The target is an HPt domain-containing protein from Gammaproteobacteria.

Target sequence: MNAVMKVIDKDLALQRAGGNAQLAAELFTMLLRELPQQRAGIEAALAAGDYPALQHLVHKLNGSATYCGVPALKAAADSLESALKRGETGVAVSGVATIVEEIERVLRQAA

Starting nanobody binder, numbered sequentially rather than by an antibody scheme: DVQLVESGGGLVQPGGSLRLSCAASESISSDIALAWYRQGPGEQRELVAVILEYDSTLYADSVKGRFTISRDNAKNMVYLLMSNLRPEDTAVYYCNRLNAKPWGQGTQVTVSS

Predicted complex (target, then binder):
Amino acid sequence: MNAVMKVIDKDLALQRAGGNAQLAAELFTMLLRELPQQRAGIEAALAAGDYPALQHLVHKLNGSATYCGVPALKAAADSLESALKRGETGVAVSGVATIVEEIERVLRQAA
Amino acid sequence: DVQLVESGGGLVQPGGSLRLSCAASESISSDIALAWYRQGPGEQRELVAVILEYDSTLYADSVKGRFTISRDNAKNMVYLLMSNLRPEDTAVYYCNRLNAKPWGQGTQVTVSS
């Protein structure tokens, strides 16, 4: 099945906020403010080869992405987190590259 | 049916710190999103900080870098550590599940000389 993942999905964000549009917008705005720092932290953990820190940071991103209507970013975070939990650090470079690209897409599309 | 009771407010000088506590009447699942809100004089209630699934945290721009939300599920507690307080942080602070009603009594924080 070829699933098309949206960068930003406002209906999903509304659903996660229990139908409260103001809350959905507030959570998304909060995520936008966090994403540059989260990206920088993830890149730094990869560059240091600190896979426990990388897993922790990706885990945090995965949790916040769940609530904010960013399904493509959520999928990228979930994929890398799952691989890191299995000890598959060989995919960390490509997995982080995907996360960074999806963060940039969210930031660009929200601008 | 879970009741959340805020405490820890008070009068503090600008630049000071406070830690607010929120006690739940029963166990709170770790996948339930919890939040601190505040309402200043003559203002609408606004979302300040959220602790989400996986203890992911999000903050309003006005408090980022100064406030920290956390929770201790073993003690049924949620906390808001506030640092470098400003007069603009003066408000009644409320703890609740994200998007839940009704609101508790809140706890007053006053930042003034």

All structures and binding effects described here are computed, not measured.

The first design, L98→F in the binder's CDR3, is predicted to improve affinity for the target. Leucine rests against the target's L23 alone, whereas phenylalanine also reaches A17, L27 and Y67, suggesting that the ring fills a hydrophobic patch more completely. The binder's framework residues Y37 and L47 gain packing there too, although its N99 loses contact with the target's N20. The mutation is kept.

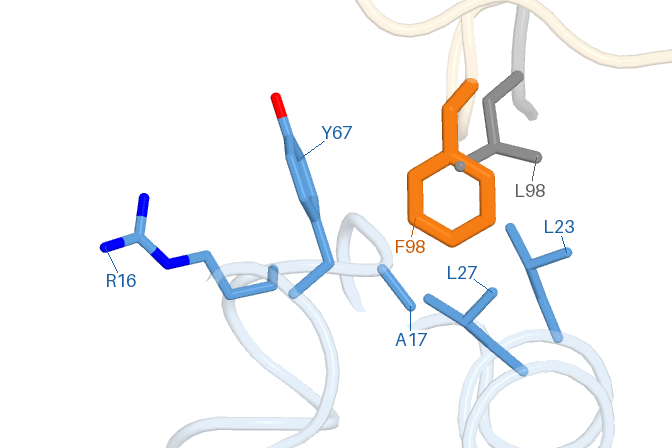
L98→F, with the old side chain in gray, the new one in orange and target residues R16, A17, L23, L27 and Y67 in blue. Here and below, any dashes link polar atoms that lie close in one sampled model; some don't hold up in repeat predictions, and the text doesn't count them.

Carrying S56→G in CDR2, the binder is expected to attach much less firmly. Serine lies against the target's K60 and hydrogen-bonds to its backbone. The glycine variant cannot be placed reliably, so the cause is uncertain, but losing the hydroxyl and loosening the loop are both plausible.

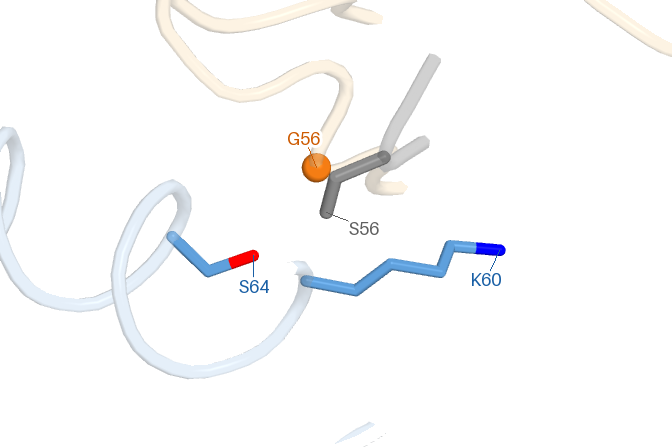
S56→G beside the target's K60 and S64.

With L52→F + L58→M, both in CDR2, modelled binding drops. F52 keeps leucine's contacts with the target's S64 and Y67 and adds L27, while M58 trades the target's L27 for S64. Elsewhere CDR2 gains hydrogen bonds, but the binder's N99 loses its hold on the target's R16 and A17. That loss may outweigh the gains, and the pair is set aside.

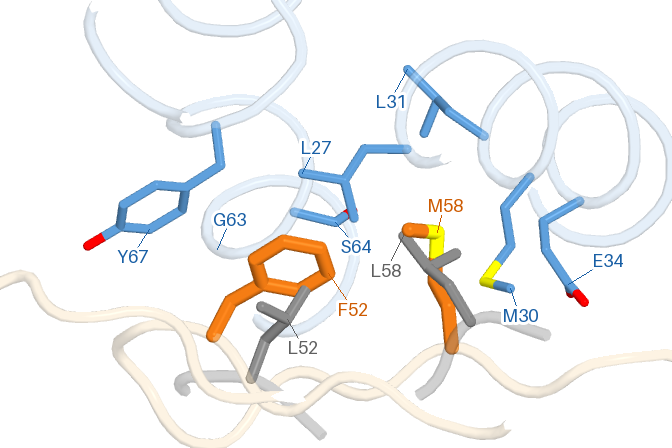
L52→F + L58→M among the target's L27, M30, L31, E34, S64 and Y67.

The prediction places S56→R below the best design so far. Arginine gives up serine's hydrogen bond to the target's K60 backbone. It instead meets the target's M30 and forms a salt bridge with E34, close to the like-charged R33. The binder also docks differently, which suggests that the long side chain does not suit the original arrangement.

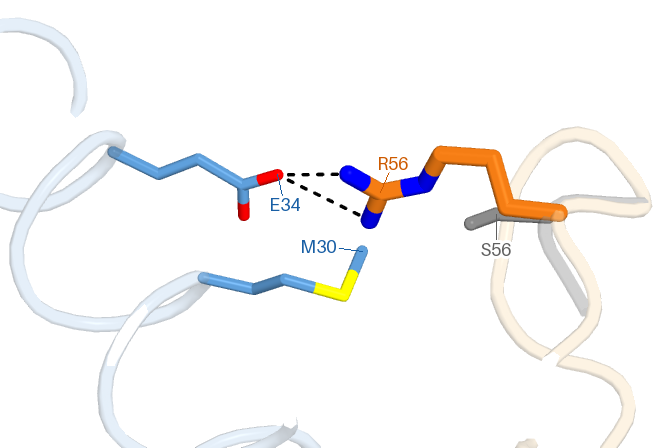
S56→R near the target's M30 and E34, with the old binder overlaid on the new pose.

Predicted affinity is about the same with A33→P + L52→F. In CDR1, proline contacts the target's Y67 as alanine does, and F52 keeps leucine's partners, the target's S64 and Y67. A new hydrogen bond from the binder's N99 to the target's G18 backbone may offset packing lost around the target's L23 and L27. The best design so far still carries only L98→F.

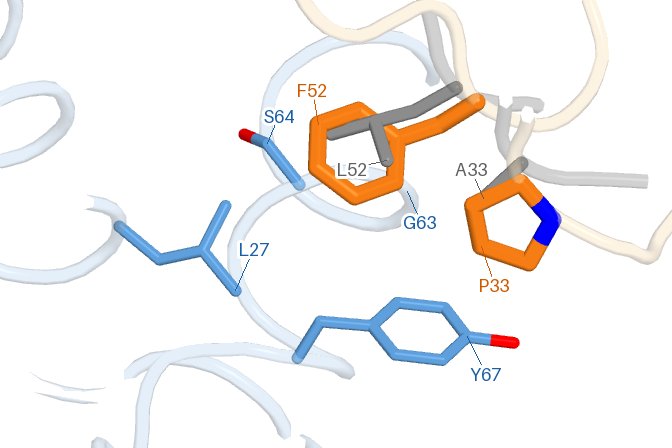
A33→P + L52→F beside the target's L27, G63, S64 and Y67.

The combination Y54→R + Y59→A + N99→Y is predicted to weaken affinity greatly. In CDR2, Y54 lies against the target's H59, but arginine only grazes K60, and A59 loses tyrosine's faint contact with the target's M30. In CDR3, Y99 leans on the target's R16 without asparagine's hydrogen bond to that backbone or its packing with A17 and G18. With losses in both loops, no single mutation can be blamed.

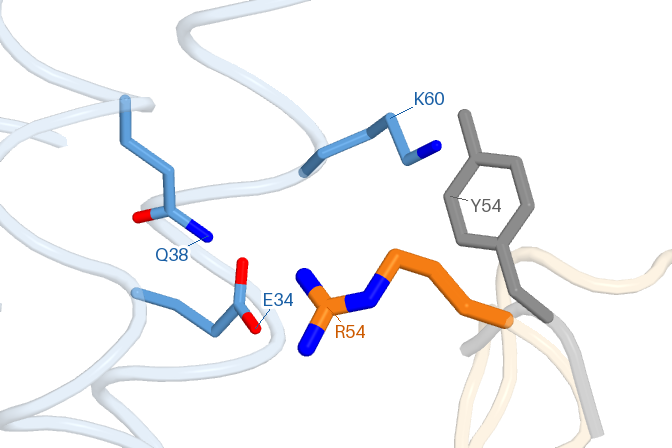
Y54→R with the target's E34, Q38 and K60, the old binder overlaid on the new pose.

Carrying L52→P + Y59→D, the binder is expected to hold the target far less firmly. L52 normally sits against the target's S64 and Y67, while Y59 just brushes the target's M30. No dependable complex emerges for the variant. Proline may distort CDR2, but its effect cannot be separated from that of the new charge.

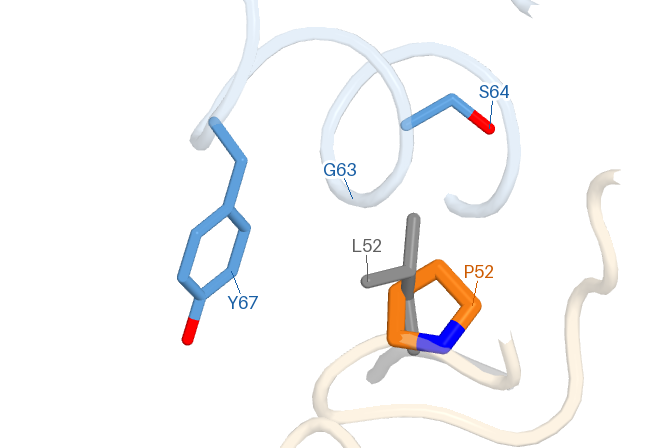
L52→P near the target's G63, S64 and Y67, with the variant overlaid on the earlier design's pose.

When L52→F + L58→M + N99→G is tried, computed binding falls. F52 extends leucine's contacts to the target's L27 and G63, and M58 retains the target's L27, M30, L31 and E34. Glycine, however, loses asparagine's hydrogen bond to the target's R16 and only skims A17, G18 and L23. The binder's L47 and V50 also lose their packing with the target's L27, so the broader reach of F52 apparently fails to compensate.

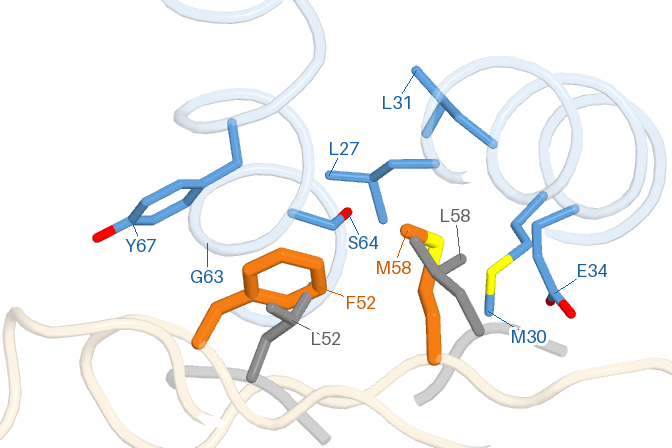
L52→F + L58→M with the target's L27, M30, L31, E34, G63 and Y67.

The prediction ranks L52→F + L58→M + N99→A above the best design so far. F52 again adds the target's L27, M58 keeps leucine's partners, and A99 settles against the target's A17 without asparagine's hydrogen bond. The same CDR2 pair fares worse with asparagine or glycine at binder position 99, so alanine makes the difference in this background. Its methyl group probably supplies a snug nonpolar contact that glycine lacks, with no polar group to accommodate. All three mutations are carried forward.

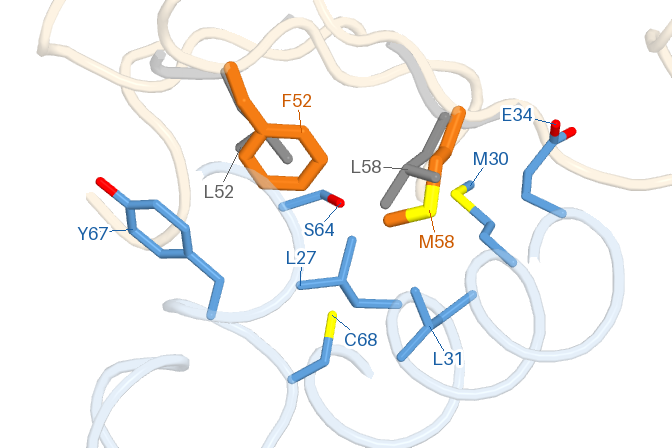
L52→F + L58→M with the target's L27, M30, L31, E34, Y67 and C68.

Predicted affinity is sharply diminished by E53→Q in CDR2. Glutamate makes only glancing contact with the target's G63, T66 and Y67, and glutamine is similarly marginal near H59 and K60. The negative charge may matter, but these contacts do not explain so large a loss.

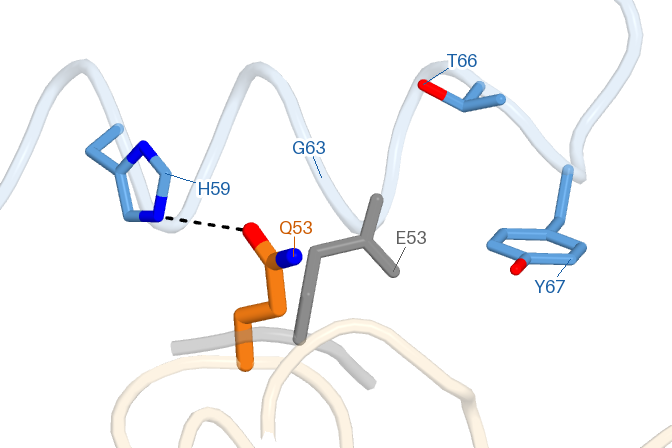
E53→Q beside the target's H59, G63, T66 and Y67.

The neighboring CDR2 pair Y54→D + D55→R is predicted to weaken affinity severely. Tyrosine covers the target's H59 and G63, whereas aspartate scarcely reaches Y67. D55 lies at the edge of the target's K60, and arginine finds no stable partner. The salt bridge between the binder's D61 and the target's R33 also disappears. Rearranging charges near a target lysine may be unfavorable, although neither mutation is tested alone.

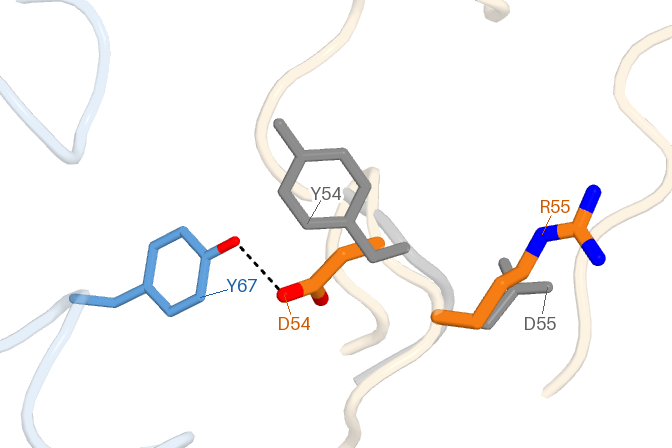
Y54→D + D55→R near the target's Y67, with the old binder overlaid on the new pose.

Carrying F52→H + S56→T + Y59→D in CDR2, the binder is expected to attach less firmly. The more polar histidine keeps the target's Y67 but loses L27 and S64. Threonine contacts the target's K60 as serine does, while D59 replaces a light touch on the target's M30 with a negative charge near E34. Reduced packing and repulsion could both contribute.

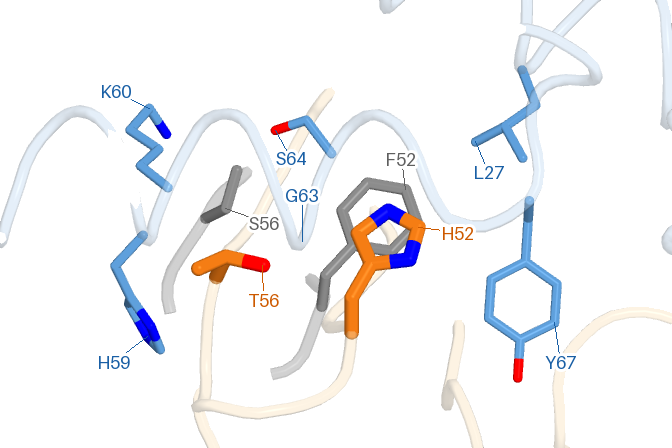
F52→H + S56→T among the target's L27, K60, S64 and Y67.

With M58→F + F98→L, modelled binding declines. F58 gains the target's S64 and C68 but gives up L27. L98 reaches the same target residues as phenylalanine, L23, L27 and Y67, though with a smaller surface. The backbone hydrogen bond from the binder's L47 to the target's E26 is also lost. The result agrees with the earlier preference for F98, leaving the effect of F58 itself unresolved.

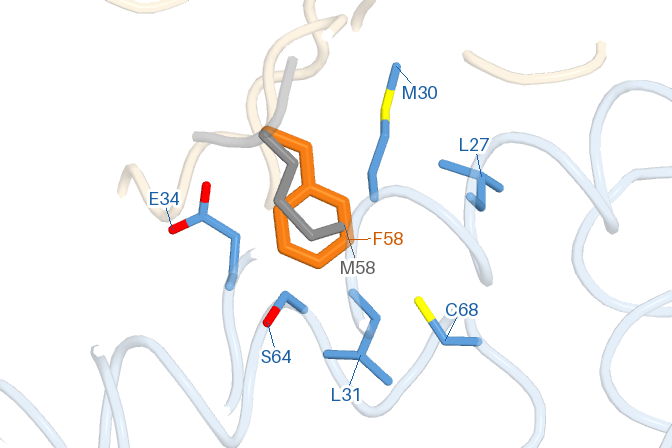
M58→F among the target's L27, M30, L31, E34, S64 and C68.

The prediction puts F52→L + F98→L + A99→D far below the best design so far. L52 loses the target's L27, and L98 loses the target's L23. Aspartate keeps alanine's contact with the target's A17 and hydrogen-bonds to the G18 backbone, but brings a charge against the nonpolar L23. The binder's Y37 and R45 lose contacts as well. New hydrogen bonding seems a poor exchange for hydrophobic packing here.

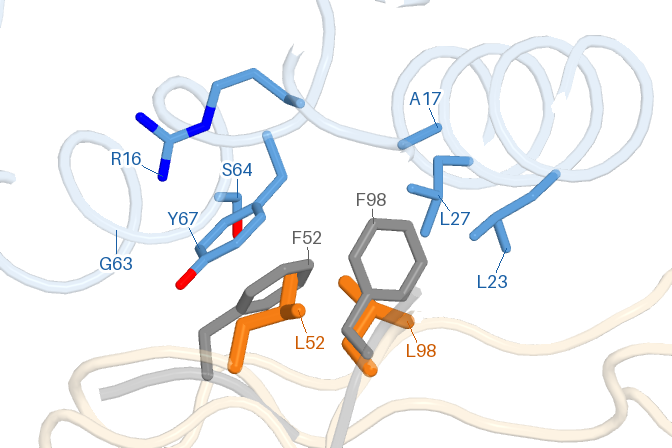
F52→L + F98→L with the target's A17, L23, L27, S64 and Y67.

Predicted affinity improves over the best design so far with A33→P + Y54→G. Proline preserves alanine's contact with the target's Y67, and the backbone of the binder's nearby D31 gains a hydrogen bond to that tyrosine. Glycine surrenders Y54's packing with the target's H59 and G63, keeping only a trace of contact with H59. Proline may steady CDR1, or glycine may ease the CDR2 turn, but this design does not separate the two. Both are kept.

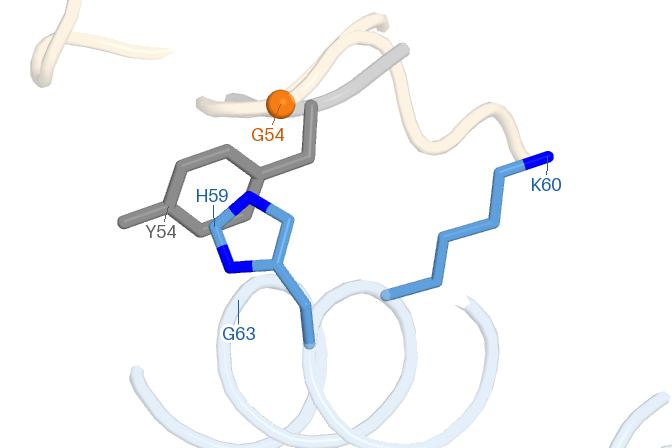
Y54→G beside the target's H59, K60 and G63.

The CDR3 mutation F98→M is predicted to weaken affinity greatly. Methionine retains the target's L27 and Y67 but loses the ring's contacts with A17 and L23. In the framework, Y37 comes away from the target's L23, and R45 and L47 lose backbone hydrogen bonds to the target's Q22 and E26. The broad, rigid ring probably helps seat this whole face of the binder in a way that a flexible chain cannot.

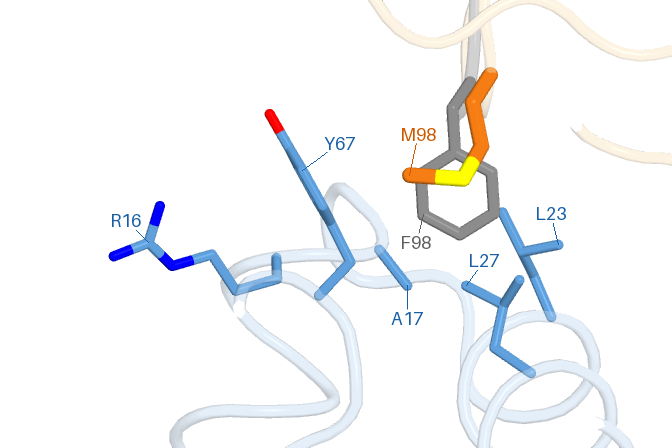
F98→M among the target's R16, A17, L23, L27 and Y67.

Carrying M58→S in CDR2, the binder is expected to attach much less firmly. Methionine spans the target's L27, M30, L31, E34 and S64, whereas serine reaches only M30. The binder's S56 also loses its hydrogen bond to the target's K60 backbone. A short polar side chain appears to leave this largely hydrophobic surface uncovered.

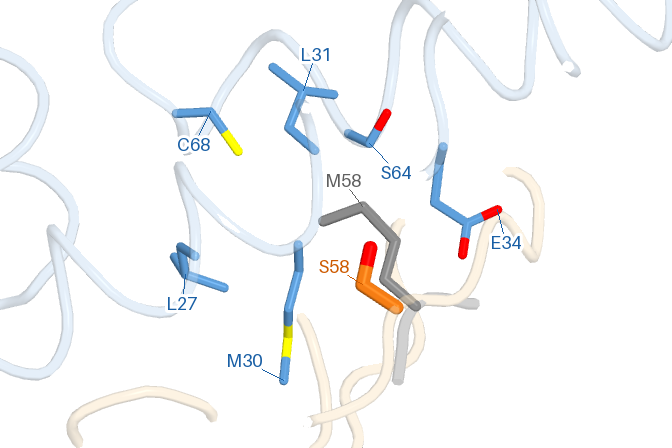
M58→S among the target's L27, M30, L31, E34, S64 and C68.

The best design overall carries A33→P + L52→F + Y54→G + L58→M + L98→F + N99→A. It is predicted to bind far better than the starting nanobody, and its interface is modelled with confidence.

Final sequence: DVQLVESGGGLVQPGGSLRLSCAASESISSDIPLAWYRQGPGEQRELVAVIFEGDSTMYADSVKGRFTISRDNAKNMVYLLMSNLRPEDTAVYYCNRFAAKPWGQGTQVTVSS

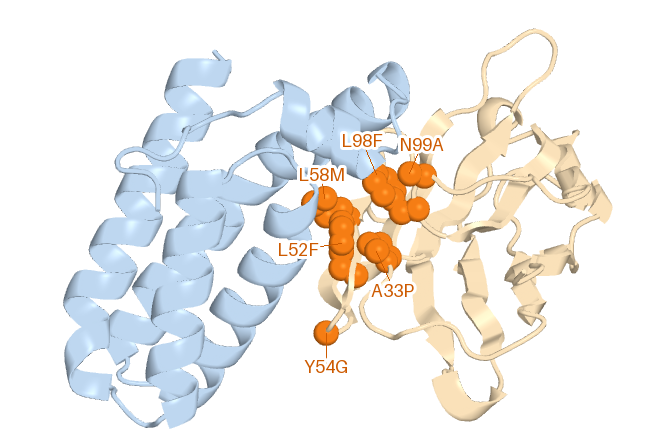
The final complex, with the target in pale blue, the binder in pale orange and side chains that differ from the start as orange spheres.

The predictions favor a binder that covers the target's hydrophobic helical surface at L23, L27, M30, L31 and Y67. At binder position 98 they prefer phenylalanine to leucine or methionine, and beside it at 99, alanine to asparagine or glycine. Position 58 calls for a sizeable nonpolar side chain, and position 52 accepts leucine or phenylalanine. F52 and M58 belong to the best combination, but the pair brings no gain on its own. P33 and G54 are likewise supported only together.

Around this core, the predictions favor keeping the binder's small, polar S56 next to the target's K60, and keeping the binder's E53 despite its sparse contacts. The framework also carries part of the modelled interface: Y37 and L47 add packing, R45 and L47 supply backbone hydrogen bonds, and D61 and K64 form salt bridges with the target's R33 and E34.

The clearest binder mutations to avoid are those that remove the ring at 98, put serine at 58, put glycine or arginine at 56, or replace E53 with glutamine. Proline or histidine at 52, arginine at 55, and new charges at 54, 59 or 99 also accompany weaker predicted binding, though each appears only alongside other mutations.